# Fitting a nanobody to a DUF4314 protein

The target is a bacterial protein containing a DUF4314 domain.

Target sequence: MSNKTSKFRPGDIVRVLNGVRDPDFQANIGGWSGKVEEVDLIEDGSWLYTIVWDQDTLSVAGDDYESECERNNLDFERIYLEEKDLELIIISGSDNNDSFLA

Starting nanobody: QVQLQESGGGLVAAGGSLRLSCAASGNTVIIRVTGWYRQAPGKERELVASIISGGYAYYADSVKGRFTISRDNAKNTVYLAMASLKPEDTAVYYCAAANSESSSIFGRDEEDYDYWGQGTQVTVSS

A model of the two together, with the target as the first chain:
Amino acid sequence: MSNKTSKFRPGDIVRVLNGVRDPDFQANIGGWSGKVEEVDLIEDGSWLYTIVWDQDTLSVAGDDYESECERNNLDFERIYLEEKDLELIIISGSDNNDSFLA
Amino acid sequence: QVQLQESGGGLVAAGGSLRLSCAASGNTVIIRVTGWYRQAPGKERELVASIISGGYAYYADSVKGRFTISRDNAKNTVYLAMASLKPEDTAVYYCAAANSESSSIFGRDEEDYDYWGQGTQVTVSS
């Protein structure tokens, strides 16, 4: 039995903290948001999250980000990020379609 | 289709170092994980190390602290730096890549890998 529980779960909507850079290209990705698709406990005991970017984020990232990912055989719709780089989105007054309250 | 080309193998004395390279070329295909496997004579092929985007890596216990896997995005190349080599590291080393979802994030099941290189021989003399 694991003695460690992840902060986020699949289906959670998260946002990347300010100042965080993409670990592959060092692009600023602070404020980007998406849905947690998968959560993995990695060997050093930290949690690694597979994040699928939402449509607003893909629009902001733009064609340049997409082209850079494709040139490097990377998925522009997904990223792996650690727990310390993420926060749960809280959208006051919104319905439950694409957001939720913590 | 992705084509994988290994290089950097050879003969080296025990305690020495080598760096293997795996250059990927071909169509723009998403690669979720790239791994180095090795097969010694009379043994099953085994995962040595693997790397995913963001530079996160897995290592087999037998090579931890001696081998380092890394990726150069600009060259579309994955490296395996091997130090403190031992005779038991003697094997054919294969680069492999997976573009489909695998049973684990680091591709520990070799059946998940879609593309394989031809292999490069590493021989460590005692």

The site spans strands bearing Asp40, Leu48 and Tyr80, and loops bearing Asp22, Asp24 and Asp75. All structures and binding outcomes here are computed, not measured. Numbering is sequential along each chain, and mutations are always in the binder. Each mutant is built from, and compared with, the best design so far: the working design.

## CDR2 and the surrounding loops

Binder Tyr56 rests against target Leu48, Tyr80 and Glu82, while Gly55 has no regular partner. Would Gly55 to Ala with Tyr56 to Phe be a gain or a loss? A large predicted loss. No reliable pose emerges, so the cause could be the missing hydroxyl, reduced backbone freedom, or both.

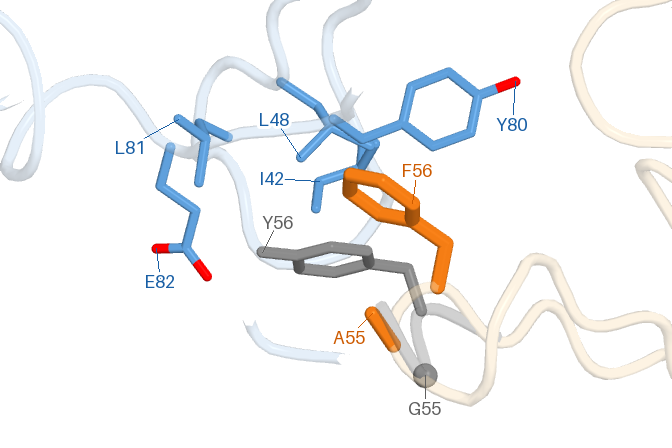
Gly55 to Ala and Tyr56 to Phe overlaid near target Leu48, Tyr80 and Glu82, with old side chains gray, new ones orange and target residues blue. Throughout, dashed lines are the polar contacts of just the one model drawn; the text follows the consensus of the predictions, so the two can differ.

Binder Ile52 touches target Tyr80, and Ser53 only grazes target Asp24, Leu74 and Tyr80. What should Ile52 to Val with Ser53 to Arg do to engagement? Much stronger engagement is predicted, and this becomes the working design.

Val52 keeps the Tyr80 contact. Arg53 forms salt bridges with target Asp22 and Asp24, hydrogen bonds to the backbone of Asp75 and Arg78, and lies against Leu74, Ile79 and Tyr80. The pose shifts, and CDR1 gives up backbone hydrogen bonds to target Asn73. A long, positive side chain probably suits these acidic loops, though neither mutation is tested alone.

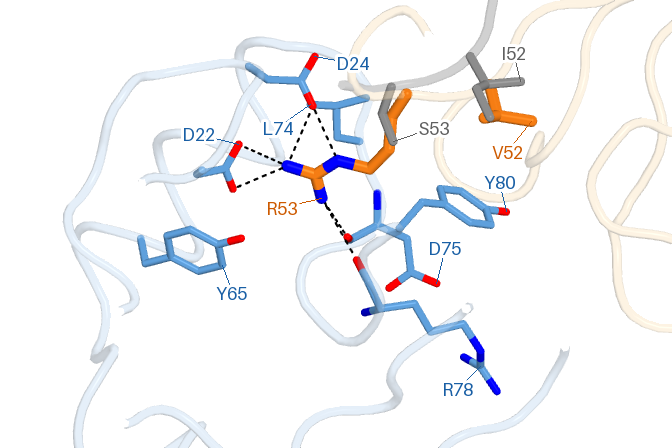
Ile52 to Val and Ser53 to Arg near target Asp22, Asp24 and Tyr80.

With Arg53 bridging those loops, binder Ile105 sits on the target's strands, around Asp40, Leu48 and Tyr80. Is Arg53 to Ser with Ile105 to Leu predicted to strengthen or weaken binding? To weaken it greatly. The binder's placement becomes uncertain, plausibly because the salt bridges are gone, although leucine may contribute.

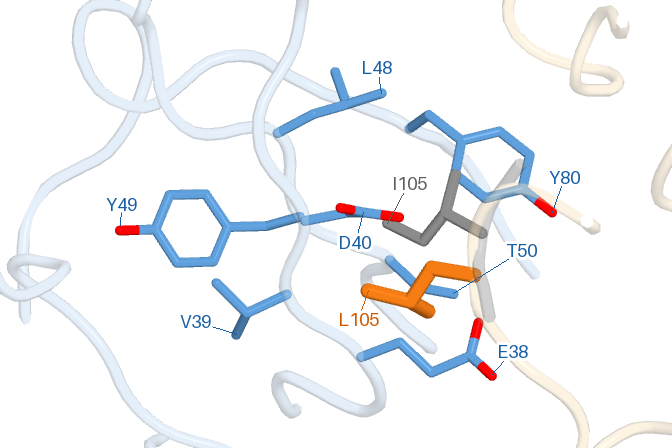
Ile105 to Leu overlaid near target Asp40, Leu48 and Tyr80.

Binder Val29 touches target Asn73, and Val52 meets target Tyr80. What happens with Val29 to Ser and Val52 to Thr? Predicted binding gets far weaker, with no dependable pose. Both mutations make a hydrophobic contact more polar, which may be the cost.

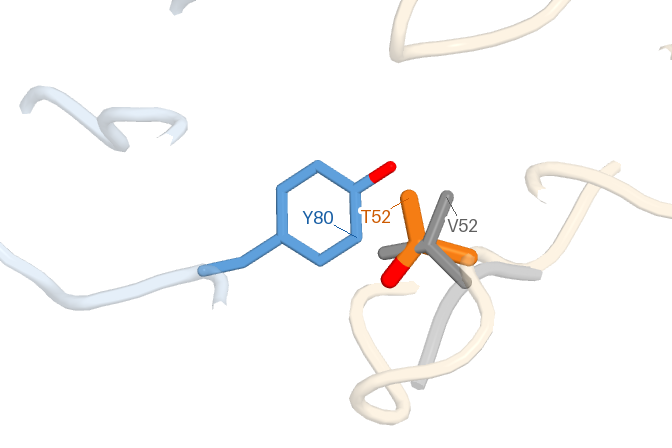
Val52 to Thr overlaid beside target Tyr80.

Binder Thr28 hydrogen bonds to target Asn73, while Tyr58 makes no lasting contact. Would Thr28 to Ser with Tyr58 to Trp be a gain or a loss? A predicted gain, and both mutations join the working design. Neither new residue consistently touches the target, so their contacts do not explain it. Elsewhere, binder Glu101 gains a salt bridge to target Arg78, while binder Tyr56 loses a hydrogen bond to target Glu82.

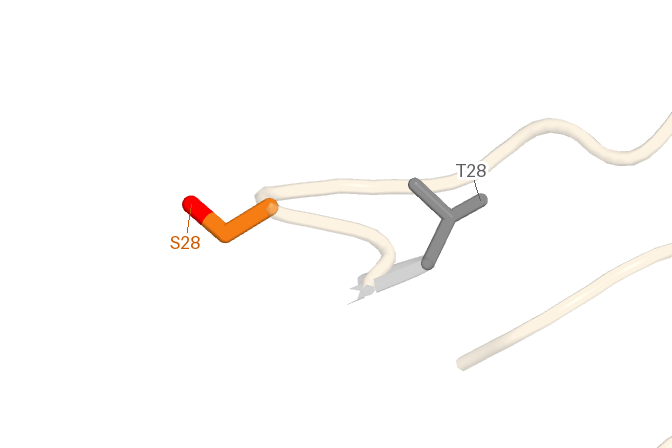
Thr28 to Ser, with the old binder overlaid on the new pose.

Binder Val52 still meets target Tyr80, and Arg53 pairs with target Asp22 and Asp24. What should follow from Val52 to Ile with Arg53 to Ser? Much weaker predicted engagement. Ile52 keeps its aromatic partner, but Ser53 scarcely reaches the target, pointing to arginine as the more important half of this pair.

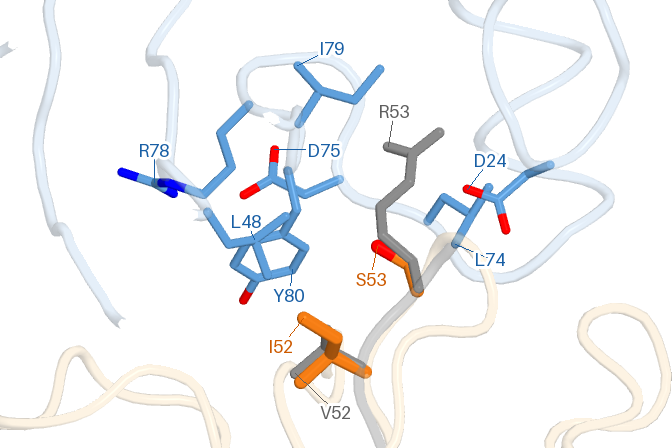
Val52 to Ile and Arg53 to Ser near target Asp24, Leu74 and Tyr80.

Binder Tyr59 only brushes target Glu43, while Arg53 holds its salt bridges. Is Arg53 to His with Tyr59 to Asn expected to strengthen or weaken binding? To weaken it sharply. His53 touches target Asp24 and Leu74 and bonds to the Arg78 backbone, but forms no salt bridge. Asn59 remains peripheral. Histidine is probably too short and too weakly charged to replace arginine.

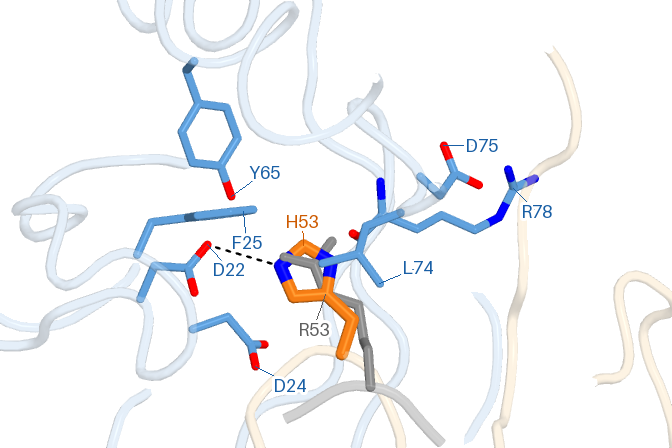
Arg53 to His near target Asp22, Asp24 and Arg78.

## The target's charged strands and loops

In CDR3, Glu101 pairs with target Arg78 but lies near the like-charged Glu37, and the Ser102 backbone bonds to target Glu38. What happens with Glu101 to Leu and Ser102 to Gly? Modelled binding gets weaker. Leu101 touches Glu37 but cannot form the salt bridge, and Gly102 only skims Glu38. Those losses seem to outweigh any relief from repulsion.

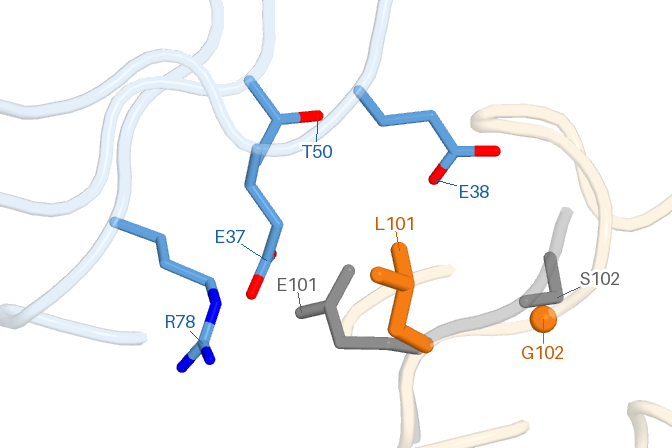
Glu101 to Leu and Ser102 to Gly near target Glu37, Glu38 and Arg78.

Binder Val29 now just grazes target Asn73, and the Gly54 backbone bonds to target Asp24. Would Val29 to Gln with Gly54 to Arg be a gain or a loss? A large computed loss, leaving no trustworthy pose. Even beside acidic residues, arginine may be too bulky here, though Gln29 could share the blame.

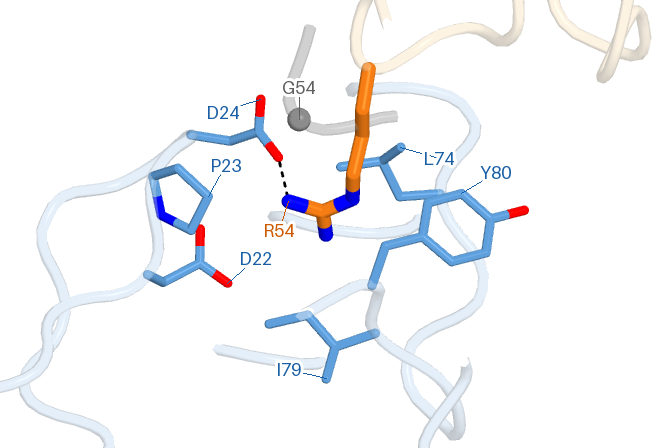
Gly54 to Arg near target Asp22, Pro23 and Asp24.

Binder Ile30 leans on target Leu74 and Asp75, and Val52 on target Tyr80. How should Ile30 to His with Val52 to Arg affect engagement? It is predicted to fall steeply. The pose is unresolved, but a long, charged residue may fit poorly in valine's place.

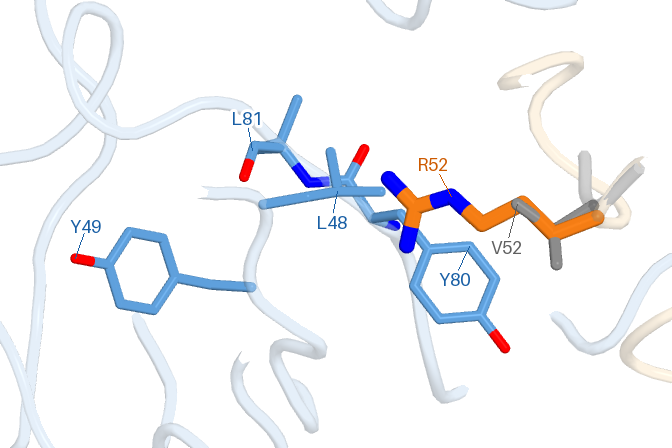
Val52 to Arg overlaid near target Leu48 and Tyr80.

## Around target Asp40, Leu48 and Tyr80

Binder Ile105 nestles among target Glu38, Asp40, Leu48, Tyr49 and Tyr80. Its neighbour Phe106 touches Asp40 and Leu48, and both backbones hydrogen bond to Asp40. Is Ile105 to Phe with Phe106 to Arg predicted to strengthen or weaken binding? To weaken it greatly. The pose shifts, Phe105 retains only Asp40 and Tyr80 as partners, and Arg106 finds no stable contact. Losing the backbone bonds probably matters.

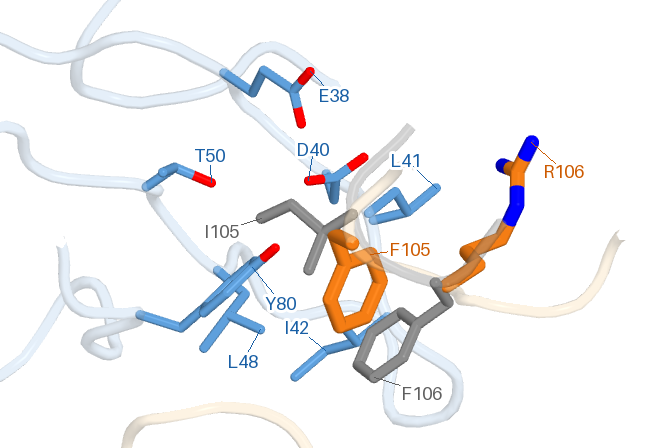
Ile105 to Phe and Phe106 to Arg near target Asp40, Leu48 and Tyr80.

Binder Tyr56 covers target Ile42, Leu48, Tyr80 and Glu82, while Arg108 pairs with target Asp40 and bonds to the Leu41 backbone. What happens with Tyr56 to Met and Arg108 to His? Predicted binding drops sharply, with no clear placement. Giving up both an aromatic surface and a salt bridge is a plausible cause.

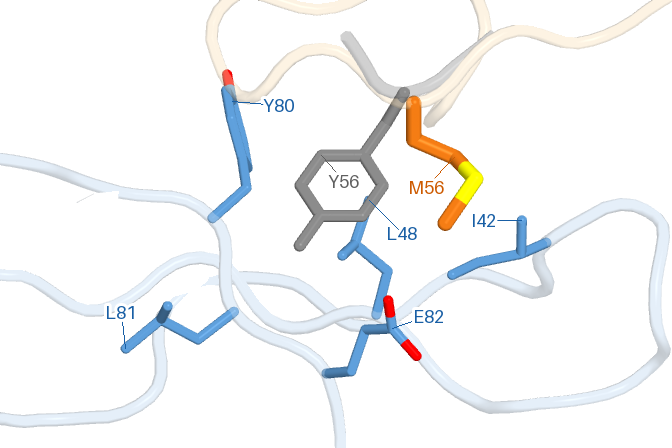
Tyr56 to Met overlaid near target Ile42, Leu48 and Tyr80.

Binder Gly54 bonds to target Asp24, and Ile105 occupies its patch on the strands. Would Gly54 to Asn with Ile105 to Leu be a gain or a loss? A large predicted loss. Asn54 keeps that bond and adds contacts with target Pro23, Ile79 and the Tyr80 backbone. Leu105, however, loses target Glu38, Tyr49 and the hydrogen bond to Asp40, suggesting that where the side chain branches matters.

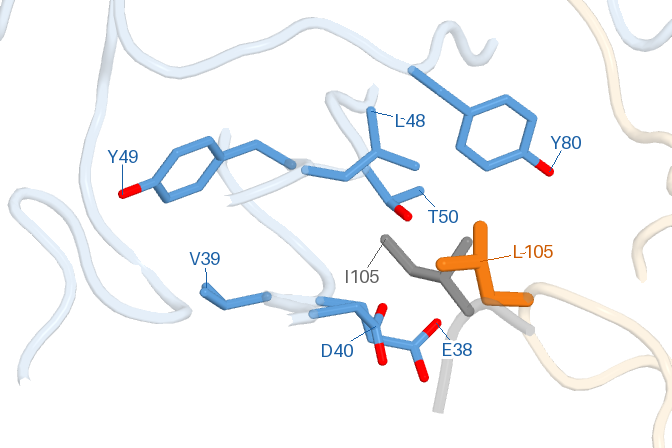
Ile105 to Leu near target Glu38, Asp40 and Tyr49.

Binder Ile30 touches target Leu74 and Asp75, while Ile105 bonds to target Asp40. What should Ile30 to Gly with Ile105 to Phe do to engagement? Much weaker engagement is expected. Gly30 loses its hold. Phe105 spreads onto target Val39 and Thr50 but lacks the Asp40 bond, so broader packing apparently fails to compensate.

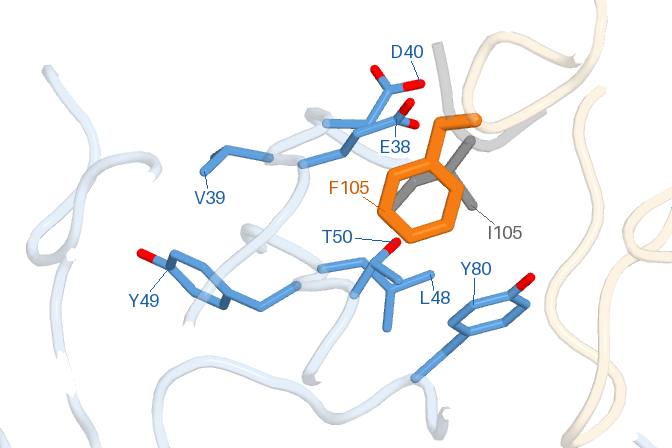
Ile105 to Phe near target Val39, Asp40 and Thr50.

The backbones of binder Ser102 and Ile105 bond to target Glu38 and Asp40, respectively. Is Ser102 to Ala with Ile105 to Phe predicted to strengthen or weaken binding? To weaken it substantially. Both bonds disappear, although Phe105 still touches target Asp40, Leu48 and Tyr80. The ring may keep CDR3 from seating closely.

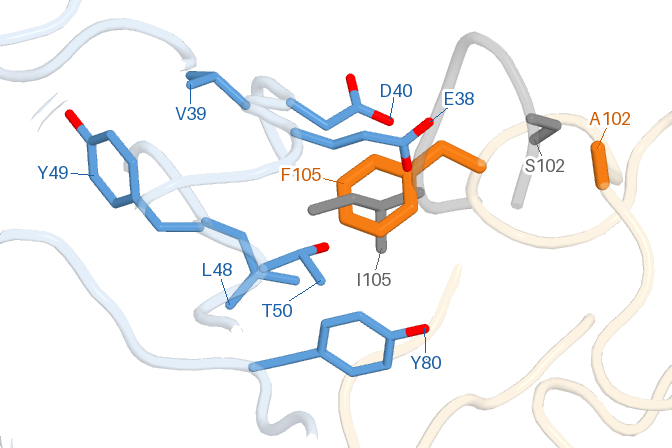
Ser102 to Ala and Ile105 to Phe near target Glu38, Asp40 and Tyr80.

## Packing across the CDRs

Binder Val52 and Tyr56 share target Tyr80, with Tyr56 also reaching Ile42, Leu48 and Glu82. What happens with Val52 to Ile and Tyr56 to Leu? Computed binding gets far weaker, and no convincing pose remains. Isoleucine at 52 meets Tyr80 in other designs, so suspicion falls mainly on the lost ring.

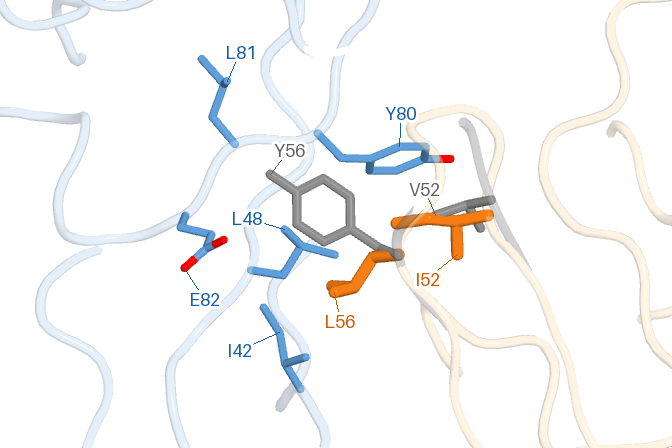
Val52 to Ile and Tyr56 to Leu overlaid near target Leu48 and Tyr80.

Binder Ile30 rests on target Leu74 and Asp75, and Ser104 skims target Glu38 and Asp40. Would Ile30 to Phe with Ser104 to Tyr be a gain or a loss? A large modelled loss. The added rings may crowd the interface, but the pose is too uncertain to tell.

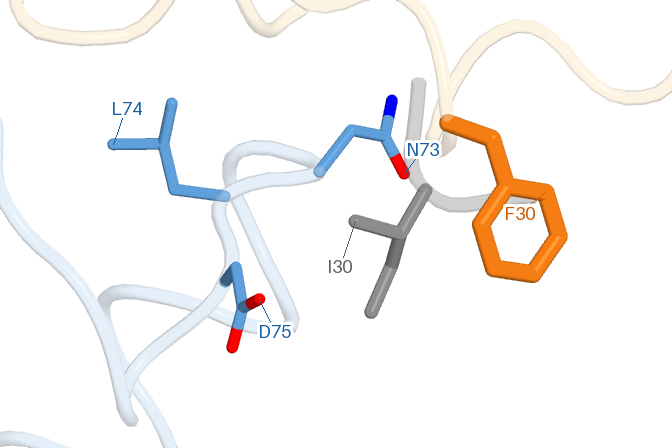
Ile30 to Phe near target Asn73, Leu74 and Asp75.

Binder Ile30 meets the target's Leu74 loop, and Tyr56 the strands around target Leu48. How should Ile30 to Ser with Tyr56 to Ser affect engagement? It is predicted to be much weaker, with no settled pose. Small, polar serines probably cannot replace either packing surface.

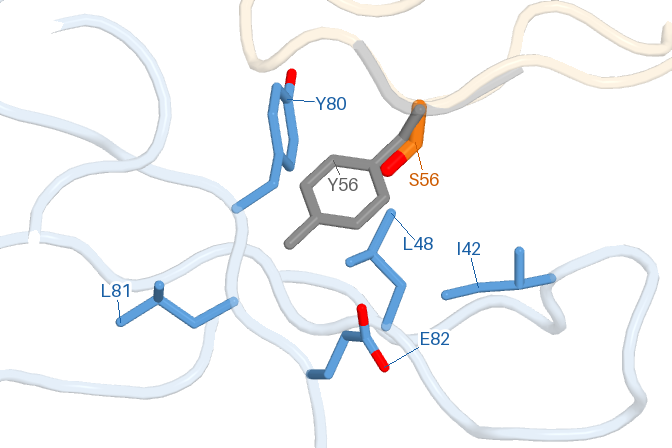
Tyr56 to Ser overlaid near target Ile42, Leu48 and Tyr80.

Binder Phe106 and Arg108 both hold target Asp40, through a backbone bond and a salt bridge respectively. Is Phe106 to Asp with Arg108 to Asn expected to strengthen or weaken binding? To weaken it greatly. Neither replacement maintains a contact. Adding negative charge and removing positive charge likely suits this acidic patch poorly.

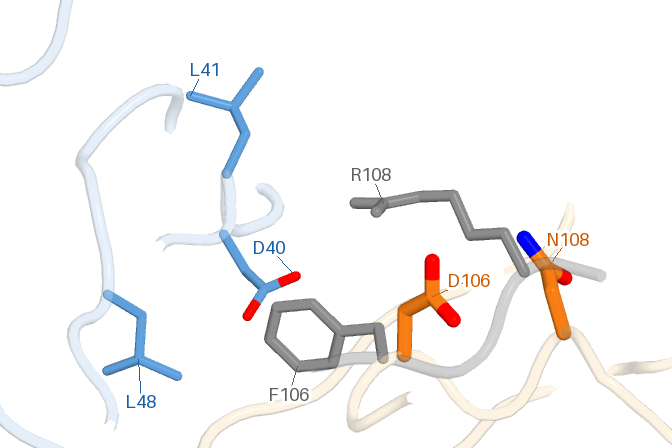
Phe106 to Asp and Arg108 to Asn near target Asp40, Leu41 and Leu48.

## The whole interface

The best design carries Thr28 to Ser, Ile52 to Val, Ser53 to Arg and Tyr58 to Trp. It is predicted to bind far better than the starting nanobody, with a confidently modelled interface.

Final sequence: QVQLQESGGGLVAAGGSLRLSCAASGNSVIIRVTGWYRQAPGKERELVASIVRGGYAWYADSVKGRFTISRDNAKNTVYLAMASLKPEDTAVYYCAAANSESSSIFGRDEEDYDYWGQGTQVTVSS

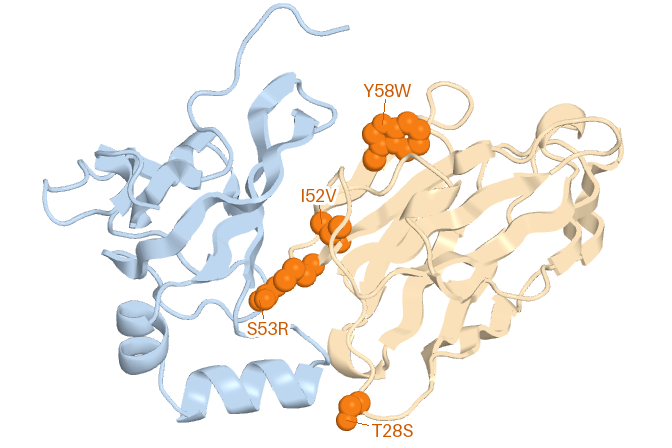
The final complex, with the target pale blue, the binder pale orange and side chains that differ from the start as orange spheres.

Because every mutant changes two residues, preferences at single positions are inferences. In the binder's CDR2, the predictions favor arginine at 53 to reach target Asp22 and Asp24, a compact hydrophobic residue at 52, glycines at 54 and 55, and tyrosine at 56 over target Leu48 and Tyr80. In CDR1, they favor isoleucine at 30 against target Leu74 and Asp75.

In CDR3, they favor Ile105 and Phe106, packed so that their backbones bond to target Asp40, with Arg108 facing that same aspartate and Glu101 facing target Arg78. They argue against shortening the binder's salt-bridging residues, making its hydrophobic contacts polar, adding bulk at 54, or putting leucine or phenylalanine at 105.